The target is a flavodoxin-like domain-containing protein.

Target sequence: MAKRLLIVYYSGTGNTERMAEEIGRGARRLGVEVEVKRVEECSLEDLVEADGIVVGSPTYFSNVAWQMKKIIDESVVLYRKRQLKGKVGGCFTSSGKRRDGENCLKMLEIAFGFHHGMRMLPGIVRVSGDDEKKVSEMCQQYGAEIAKQLSNEP

Starting minibinder sequence: PSPEEIAAAKAEMEKLMPEVDKALKEGDVDKAIETYLKMVKTVDENGLYQYSGDLWYYLIKIMEQIDAQQ

Folding the sequences together gives this model.
Amino acid sequence: MAKRLLIVYYSGTGNTERMAEEIGRGARRLGVEVEVKRVEECSLEDLVEADGIVVGSPTYFSNVAWQMKKIIDESVVLYRKRQLKGKVGGCFTSSGKRRDGENCLKMLEIAFGFHHGMRMLPGIVRVSGDDEKKVSEMCQQYGAEIAKQLSNEP
Amino acid sequence: PSPEEIAAAKAEMEKLMPEVDKALKEGDVDKAIETYLKMVKTVDENGLYQYSGDLWYYLIKIMEQIDAQQ
Repeated sequence: MAKRLLIVYYSGTGNTERMAEEIGRGARRLGVEVEVKRVEECSLEDLVEADGIVVGSPTYFSNVAWQMKKIIDESVVLYRKRQLKGKVGGCFTSSGKRRDGENCLKMLEIAFGFHHGMRMLPGIVRVSGDDEKKVSEMCQQYGAEIAKQLSNEP
Repeated sequence: PSPEEIAAAKAEMEKLMPEVDKALKEGDVDKAIETYLKMVKTVDENGLYQYSGDLWYYLIKIMEQIDAQQ
């Protein structure tokens, strides 16, 4: 069966959106069905129906944007029946400073990994000033790795 | 939002929070979640991000109640 990957993101200035697009490009090369959605357009049903979920937010003072926090809060509905448990997951962020971005990734990993029980691959961070070609390559490689994990699922 | 819209939204939050508290005390997780989602909507639509801490607090309490009932 074809696996479905959902990439959900918020983006203020476009940096996180570009990461989402490049992650999707990498995953599609391995035959996974990929949907990339702005978080404002993502429903809880979208999360349930996906085989894998990758979430992205810009880093605001080591934390996620409100729009990403909102869907995390709303997902308590899914927590009740453990509807995300076992899904392959990932996360990404765009940050002014690396450590802030790493902290943002931890917040996403806690929400989706620790609480929801998703099998989270280590997240990736783009830092201001990073070489855009290297960022694109990192994102595509990340998407490919997510897709490999999805394809290895029973 | 206008001052009147902000005041109405704050009043709504003050009404909703005791309702979540009551549902949690009664073990009514479904009602607690339903009421909590109204709080999230009220914050989002009115820009009341000062309530972010209250949203965090109630999310944790709801999750604790879910875990306790499983």

All structures and effects described here are computational predictions, and none was measured.

The double mutation I62L/I66W greatly reduces predicted binding relative to the starting design, which serves as the initial reference. Both positions lie in helix 3 of the binder, where Ile62 only grazes target Val76 and Ile66 rests against target Tyr79 and Arg80. The mutant cannot be placed on the target with confidence, so its contacts are unknown. An indole ring may be too bulky for the space that isoleucine fills at position 66, but its effect cannot be separated from the change in branching at position 62. Neither mutation is kept.

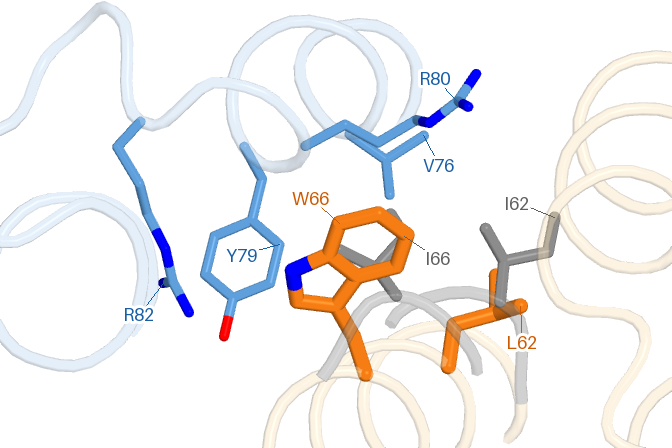
I62L/I66W with target Val76, Tyr79, Arg80 and Arg82; old side chains are gray, new ones orange and target residues blue. In every panel, a dashed line is a polar contact in that particular model; only those that persist from model to model count as bonds in the text.

Q69A, near the end of binder helix 3, is computed to be unfavorable. Gln69 makes marginal contact with target Arg80, whereas alanine has no consistent partner on the target. Elsewhere, binder Tyr36 gains contact with target Val76, and binder Leu55 loses its packing against target Trp66. The shorter side chain may alter how the binder sits as a whole, although the contacts do not establish a cause. Gln69 is retained.

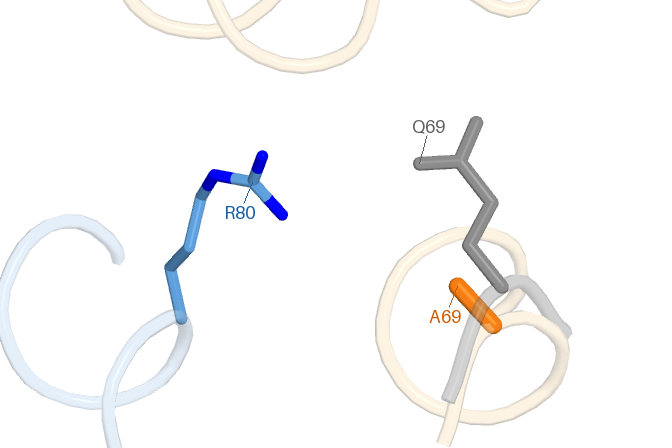
Q69A shown with target Arg80.

Predicted binding is also reduced by V40K, in binder helix 2. Val40 lies at the edge of contact with target Trp66, Lys70, Asp73 and Glu74. The lysine packs against Glu74 but forms no salt bridge with either acidic residue. Around it, binder Tyr36 loses its packing on target Asp73, and target Trp66 loses both its contact with binder Val43 and its hydrogen bond with binder Asp44. New contacts from binder Ile33 and Tyr36 to target Val77 and Val76, respectively, apparently do not compensate. A long, charged side chain probably fits poorly here and disturbs its neighbors.

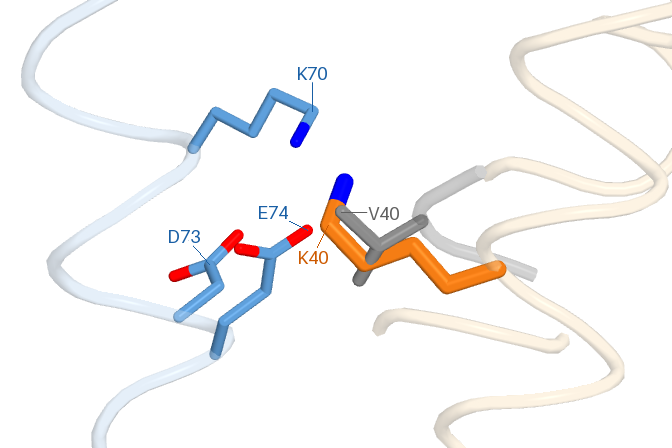
V40K shown with target Lys70, Asp73 and Glu74.

The mutant Y36F/V40I, with both changes in helix 2, is computed to be strongly unfavorable. In the reference, binder Tyr36 lies against target Asp73, which binder Val40 also approaches. Both substitutions are conservative, one removing a hydroxyl group and the other adding a methyl group, yet no reliable binding mode emerges. This mutant alone cannot show which change is responsible, and the starting design remains the reference.

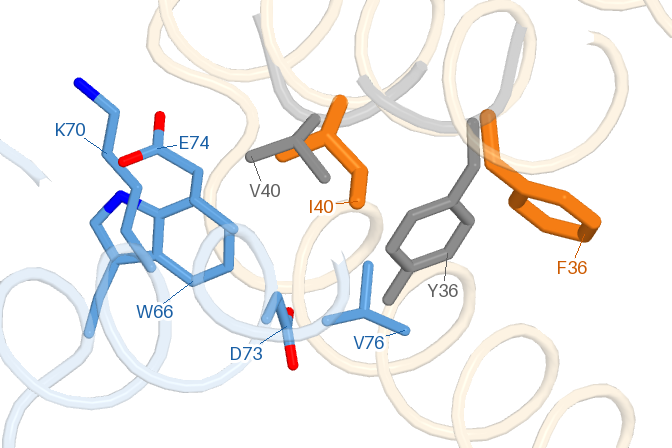
Y36F/V40I superimposed on the pose of the reference, with target Trp66, Lys70, Asp73, Glu74 and Val76.

With I66R, predicted binding is sharply reduced. The binder's Ile66 offers a compact hydrophobic surface to target Tyr79 and Arg80, and with arginine in its place the position of the binder becomes uncertain. A positive charge beside target Arg80 and Arg82 is plausibly repulsive. Together with the earlier mutant containing tryptophan, this single mutation suggests that the site suits the shape and nonpolar character of isoleucine.

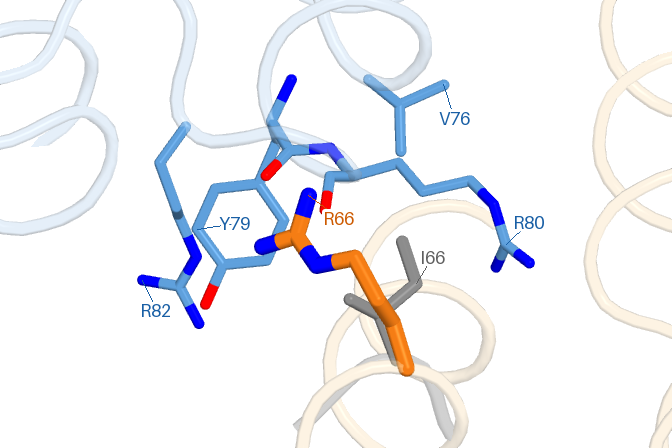
I66R superimposed on the pose of the reference, with target Val76, Tyr79, Arg80 and Arg82.

I66V/Q70F reduces predicted binding. Gln70, in the binder's C-terminal loop, normally hydrogen bonds to the backbone of target Arg80 and to target Arg82. A phenylalanine side chain cannot form such bonds, and valine at position 66 has less surface to offer target Tyr79 and Arg80. Either change could matter, but the modelled complex is too uncertain to show what the new residues do. The reference stays the same.

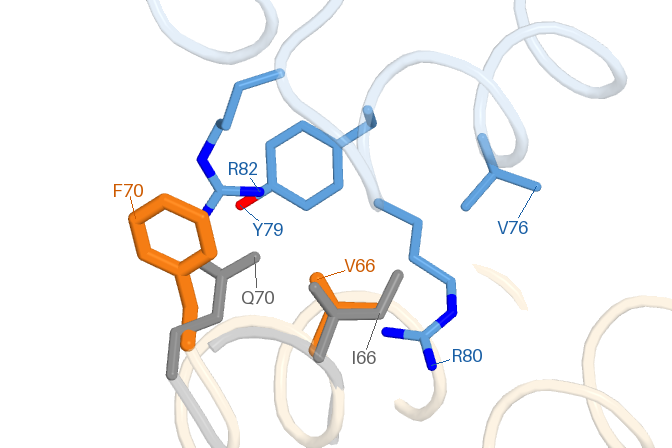
I66V/Q70F shown with target Val76, Tyr79, Arg80 and Arg82.

With V20L, in binder helix 1, predicted binding is greatly improved. Neither valine nor leucine at this position makes a persistent contact with the target, and the differences appear on the other two helices. Binder Val40 now packs against target Asp73 and binder Ile62 against target Val76, while binder Leu59 gives up its contact with Asp73. The effect is presumably indirect: the larger leucine may fill the binder's core more completely and so adjust how helices 2 and 3 are presented. The V20L mutant becomes the reference.

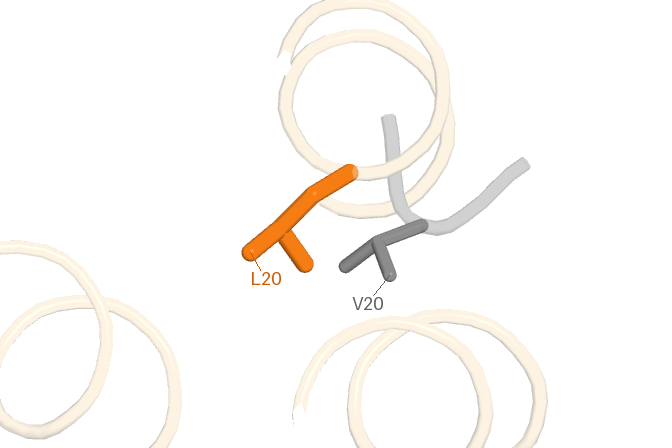
V20L, with no target residue near enough to be drawn.

On this background, Y36F alone is computed to be favorable. In the current reference, binder Tyr36 both packs against target Asp73 and hydrogen bonds to it. Phenylalanine gives up the hydrogen bond, keeps the packing and adds contact with target Val76. Nonpolar contact with the valine seems to be worth more here than a polar bond whose partners must first shed water. The result also casts suspicion on V40I in the earlier Y36F/V40I mutant, although that design lacks Leu20 and is not strictly comparable. Y36F is carried forward with V20L.

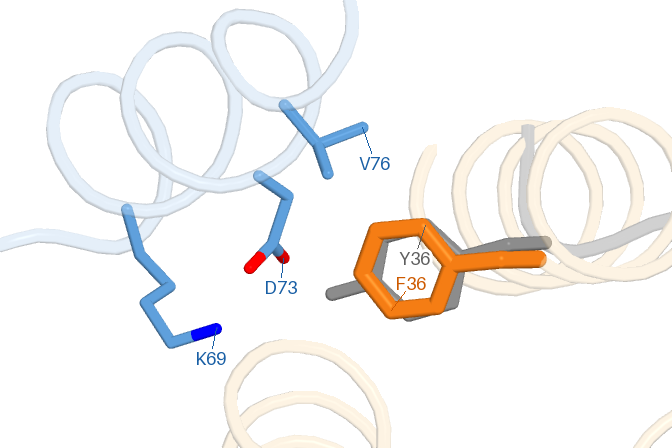
Y36F shown with target Lys69, Asp73 and Val76.

Y49F/D67L, which alters opposite ends of helix 3, greatly reduces predicted binding. At binder position 49, phenylalanine lies against target Trp66 just as tyrosine does. The contacts change more at position 67, where the binder's aspartate packs against target Tyr79, hydrogen bonds to it and forms a salt bridge with target Arg82. Leucine only brushes these two residues, while binder Met63 gains a contact with target Val76. Loss of the polar interactions of Asp67 is the likelier explanation, though a contribution from Y49F cannot be excluded.

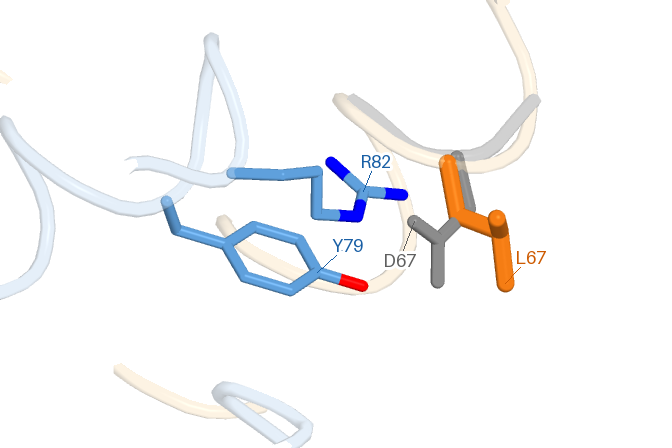
D67L shown with target Tyr79 and Arg82.

D44E, in helix 2, is computed to be highly unfavorable. Binder Asp44 packs against target Trp66 and Lys70, forming a hydrogen bond with the former and a salt bridge with the latter. Glutamate preserves the packing and the salt bridge but loses the hydrogen bond. Its extra methylene group probably carries the carboxylate out of position for Trp66, which implies that side-chain length matters here as well as charge. Asp44 is retained.

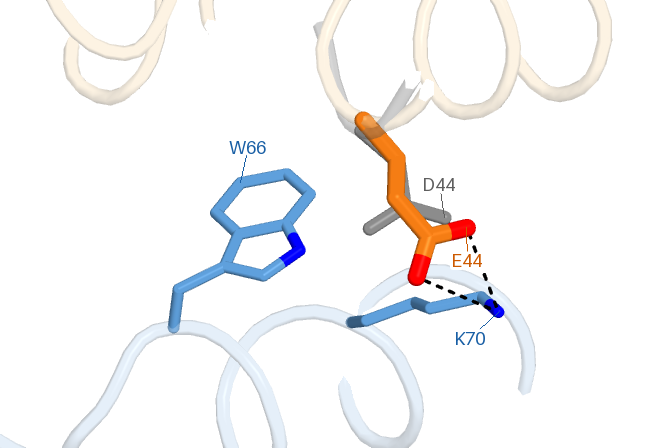
D44E shown with target Trp66 and Lys70.

For L59V/D67A, both in helix 3, predicted binding is reduced. Valine at binder position 59 maintains the contact that leucine makes with target Val76, and binder Met63 again picks up contact with that residue. Binder Ala67, however, scarcely reaches target Tyr79 and Arg82, and has neither the hydrogen bond nor the salt bridge. This is consistent with a need for the carboxylate at position 67, but the smaller side chain at position 59 may also play a part.

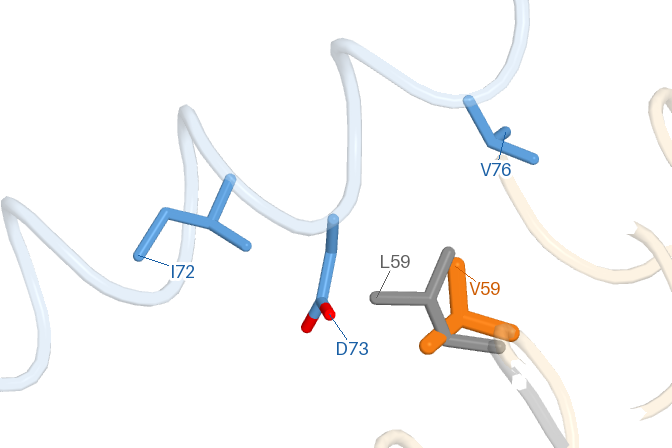
L59V shown with target Ile72, Asp73 and Val76.

The helix 2 mutation V43L causes a large reduction in predicted binding. Binder Val43 is among the residues that surround target Trp66, and the leucine mutant yields no dependable arrangement of the two proteins. Leucine is longer and branches farther from the backbone, so it may crowd the indole ring or nearby binder residues. With no trustworthy contacts for the mutant, this remains a conjecture.

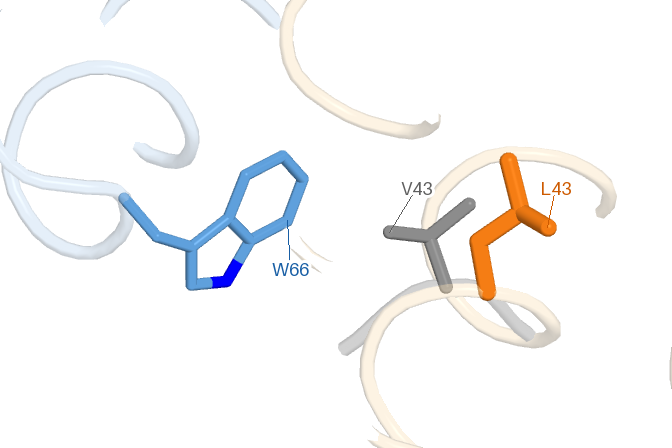
V43L superimposed on the pose of the reference, with target Trp66.

Y49G/D67E is computed to be strongly unfavorable. Glycine removes the binder's aromatic contact from position 49 to target Trp66, and is also a poor helix former. Binder Glu67 still packs against target Tyr79 and hydrogen bonds to it, but the salt bridge with target Arg82 is absent despite the conserved charge. Leucine, alanine and glutamate at position 67 thus all lose this salt bridge, and all occur in mutants with reduced predicted binding. Each comes with a second mutation, so the pattern is only suggestive.

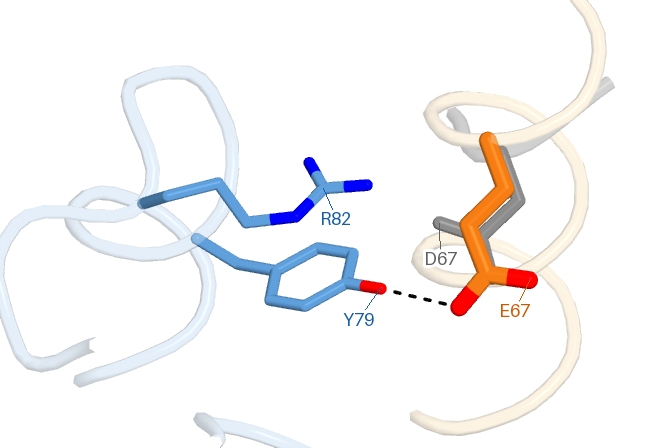
D67E shown with target Tyr79 and Arg82.

Predicted binding is greatly reduced by V40A. In the reference, still V20L/Y36F, binder Val40 sits against target Trp66 and Asp73, whereas alanine hardly reaches either. Packing is also lost between binder Leu37 and target Glu74, and between binder Ile62 and target Val76. Alanine probably leaves a gap that loosens the surrounding interface. Since the mutants carrying lysine or isoleucine here also fare poorly, the site appears to tolerate little departure from the size of valine.

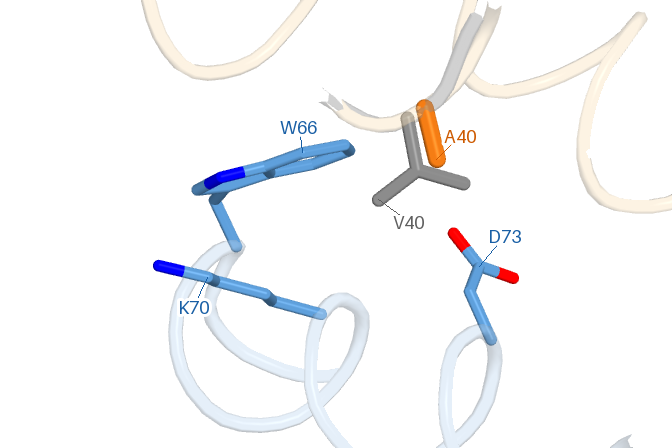
V40A shown with target Trp66, Lys70 and Asp73.

The mutant D54T/M63Y, with both changes in helix 3, shows improved predicted binding. Binder position 54 has no stable contact with the target as either aspartate or threonine. At position 63, methionine packs against target Tyr79 and His115; tyrosine keeps both contacts, adds packing against target Val76 and hydrogen bonds to target His116. Binder Ile33 and Leu37 also come into contact with Val76, while binder Val29 loses contact with target Arg80. Tyrosine seems well suited to a site that offers both nonpolar surface and a polar partner, although an indirect contribution from D54T is possible. Both mutations join the reference.

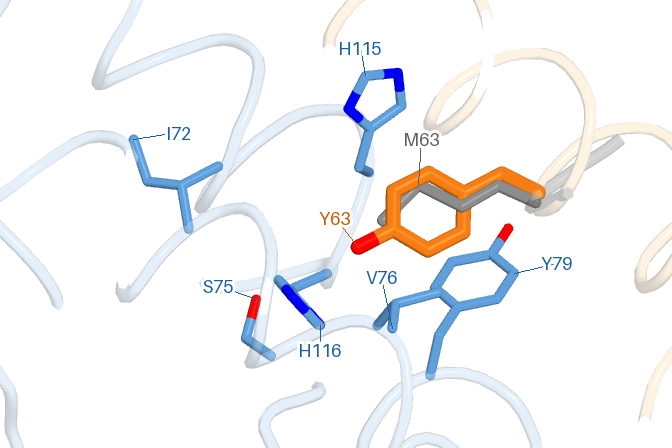
M63Y shown with target Ile72, Ser75, Val76, Tyr79, His115 and His116.

F36Y/L55N is computed to be highly unfavorable against this new reference. The restored binder Tyr36 regains its hydrogen bond to target Asp73 but loses contact with target Val76, a contact that binder Leu37 also loses. In helix 3, binder Leu55 packs against target Trp66, whereas the polar asparagine only skirts target Trp66, Lys69 and Asp73. Binder Trp56 gains a contact with target Ile72. Both mutations remove nonpolar packing and may share responsibility, in keeping with the earlier preference for phenylalanine at position 36. Neither is kept.

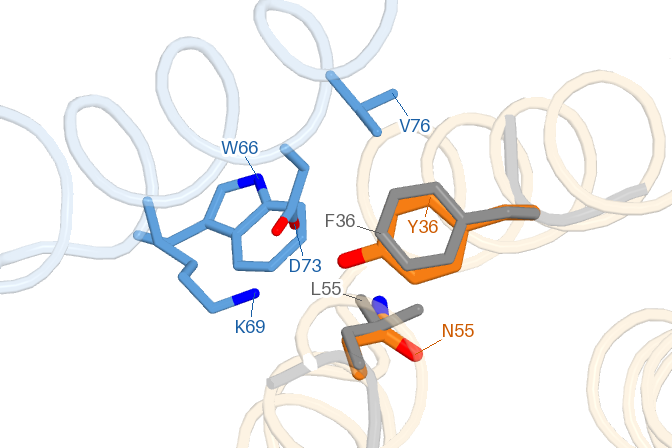
F36Y/L55N shown with target Trp66, Lys69, Asp73 and Val76.

The best design in the series is V20L/Y36F/D54T/M63Y. Its predicted binding is greatly improved over that of the starting design, and its interface is modelled with confidence.

Final minibinder sequence: PSPEEIAAAKAEMEKLMPELDKALKEGDVDKAIETFLKMVKTVDENGLYQYSGTLWYYLIKIYEQIDAQQ

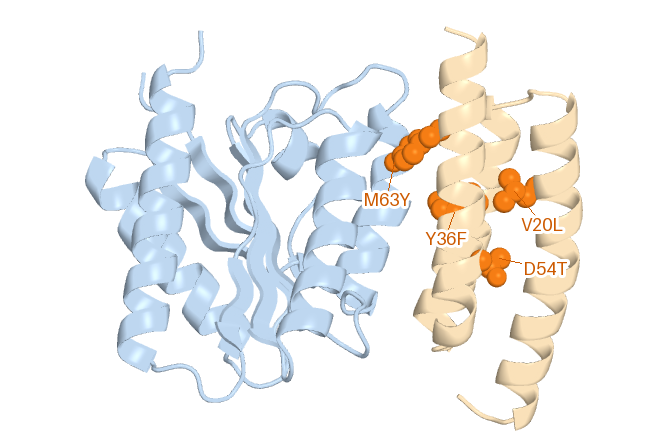
The final complex, with the target in pale blue, the binder in pale orange and the side chains of V20L/Y36F/D54T/M63Y as orange spheres.

The predictions favor a binder that fits nonpolar side chains closely around target Trp66 and Val76. Trp66 is met by binder Val40, Val43, Tyr49 and Leu55, with valine preferred over the alternatives tried at positions 40 and 43. Val76 is covered by binder Ile33, Phe36, Leu37, Leu59, Ile62 and Tyr63. Phenylalanine is favored over tyrosine at position 36, while tyrosine at position 63, tested only alongside D54T, also engages target Tyr79, His115 and His116. Binder Ile66 supplies aliphatic packing against target Tyr79 and Arg80, and away from the interface leucine is favored over valine at position 20.

Around this packing, the predictions favor short acidic side chains opposite the target's basic residues. Binder Asp44 pairs with target Lys70 while hydrogen bonding to Trp66, and binder Asp67 pairs with target Arg82 while hydrogen bonding to Tyr79. Binder Asp30 and Gln70 add polar contacts to the target loop that carries Arg80 and Arg82. The changes to avoid are positive charge at binder positions 40 and 66, truncation to alanine at 40 or 69, and lengthening at 43 or 44, even by one carbon. On the less direct evidence of double mutants, the predictions also disfavor replacing Asp67 or Gln70 and removing the nonpolar surface at positions 49 and 55.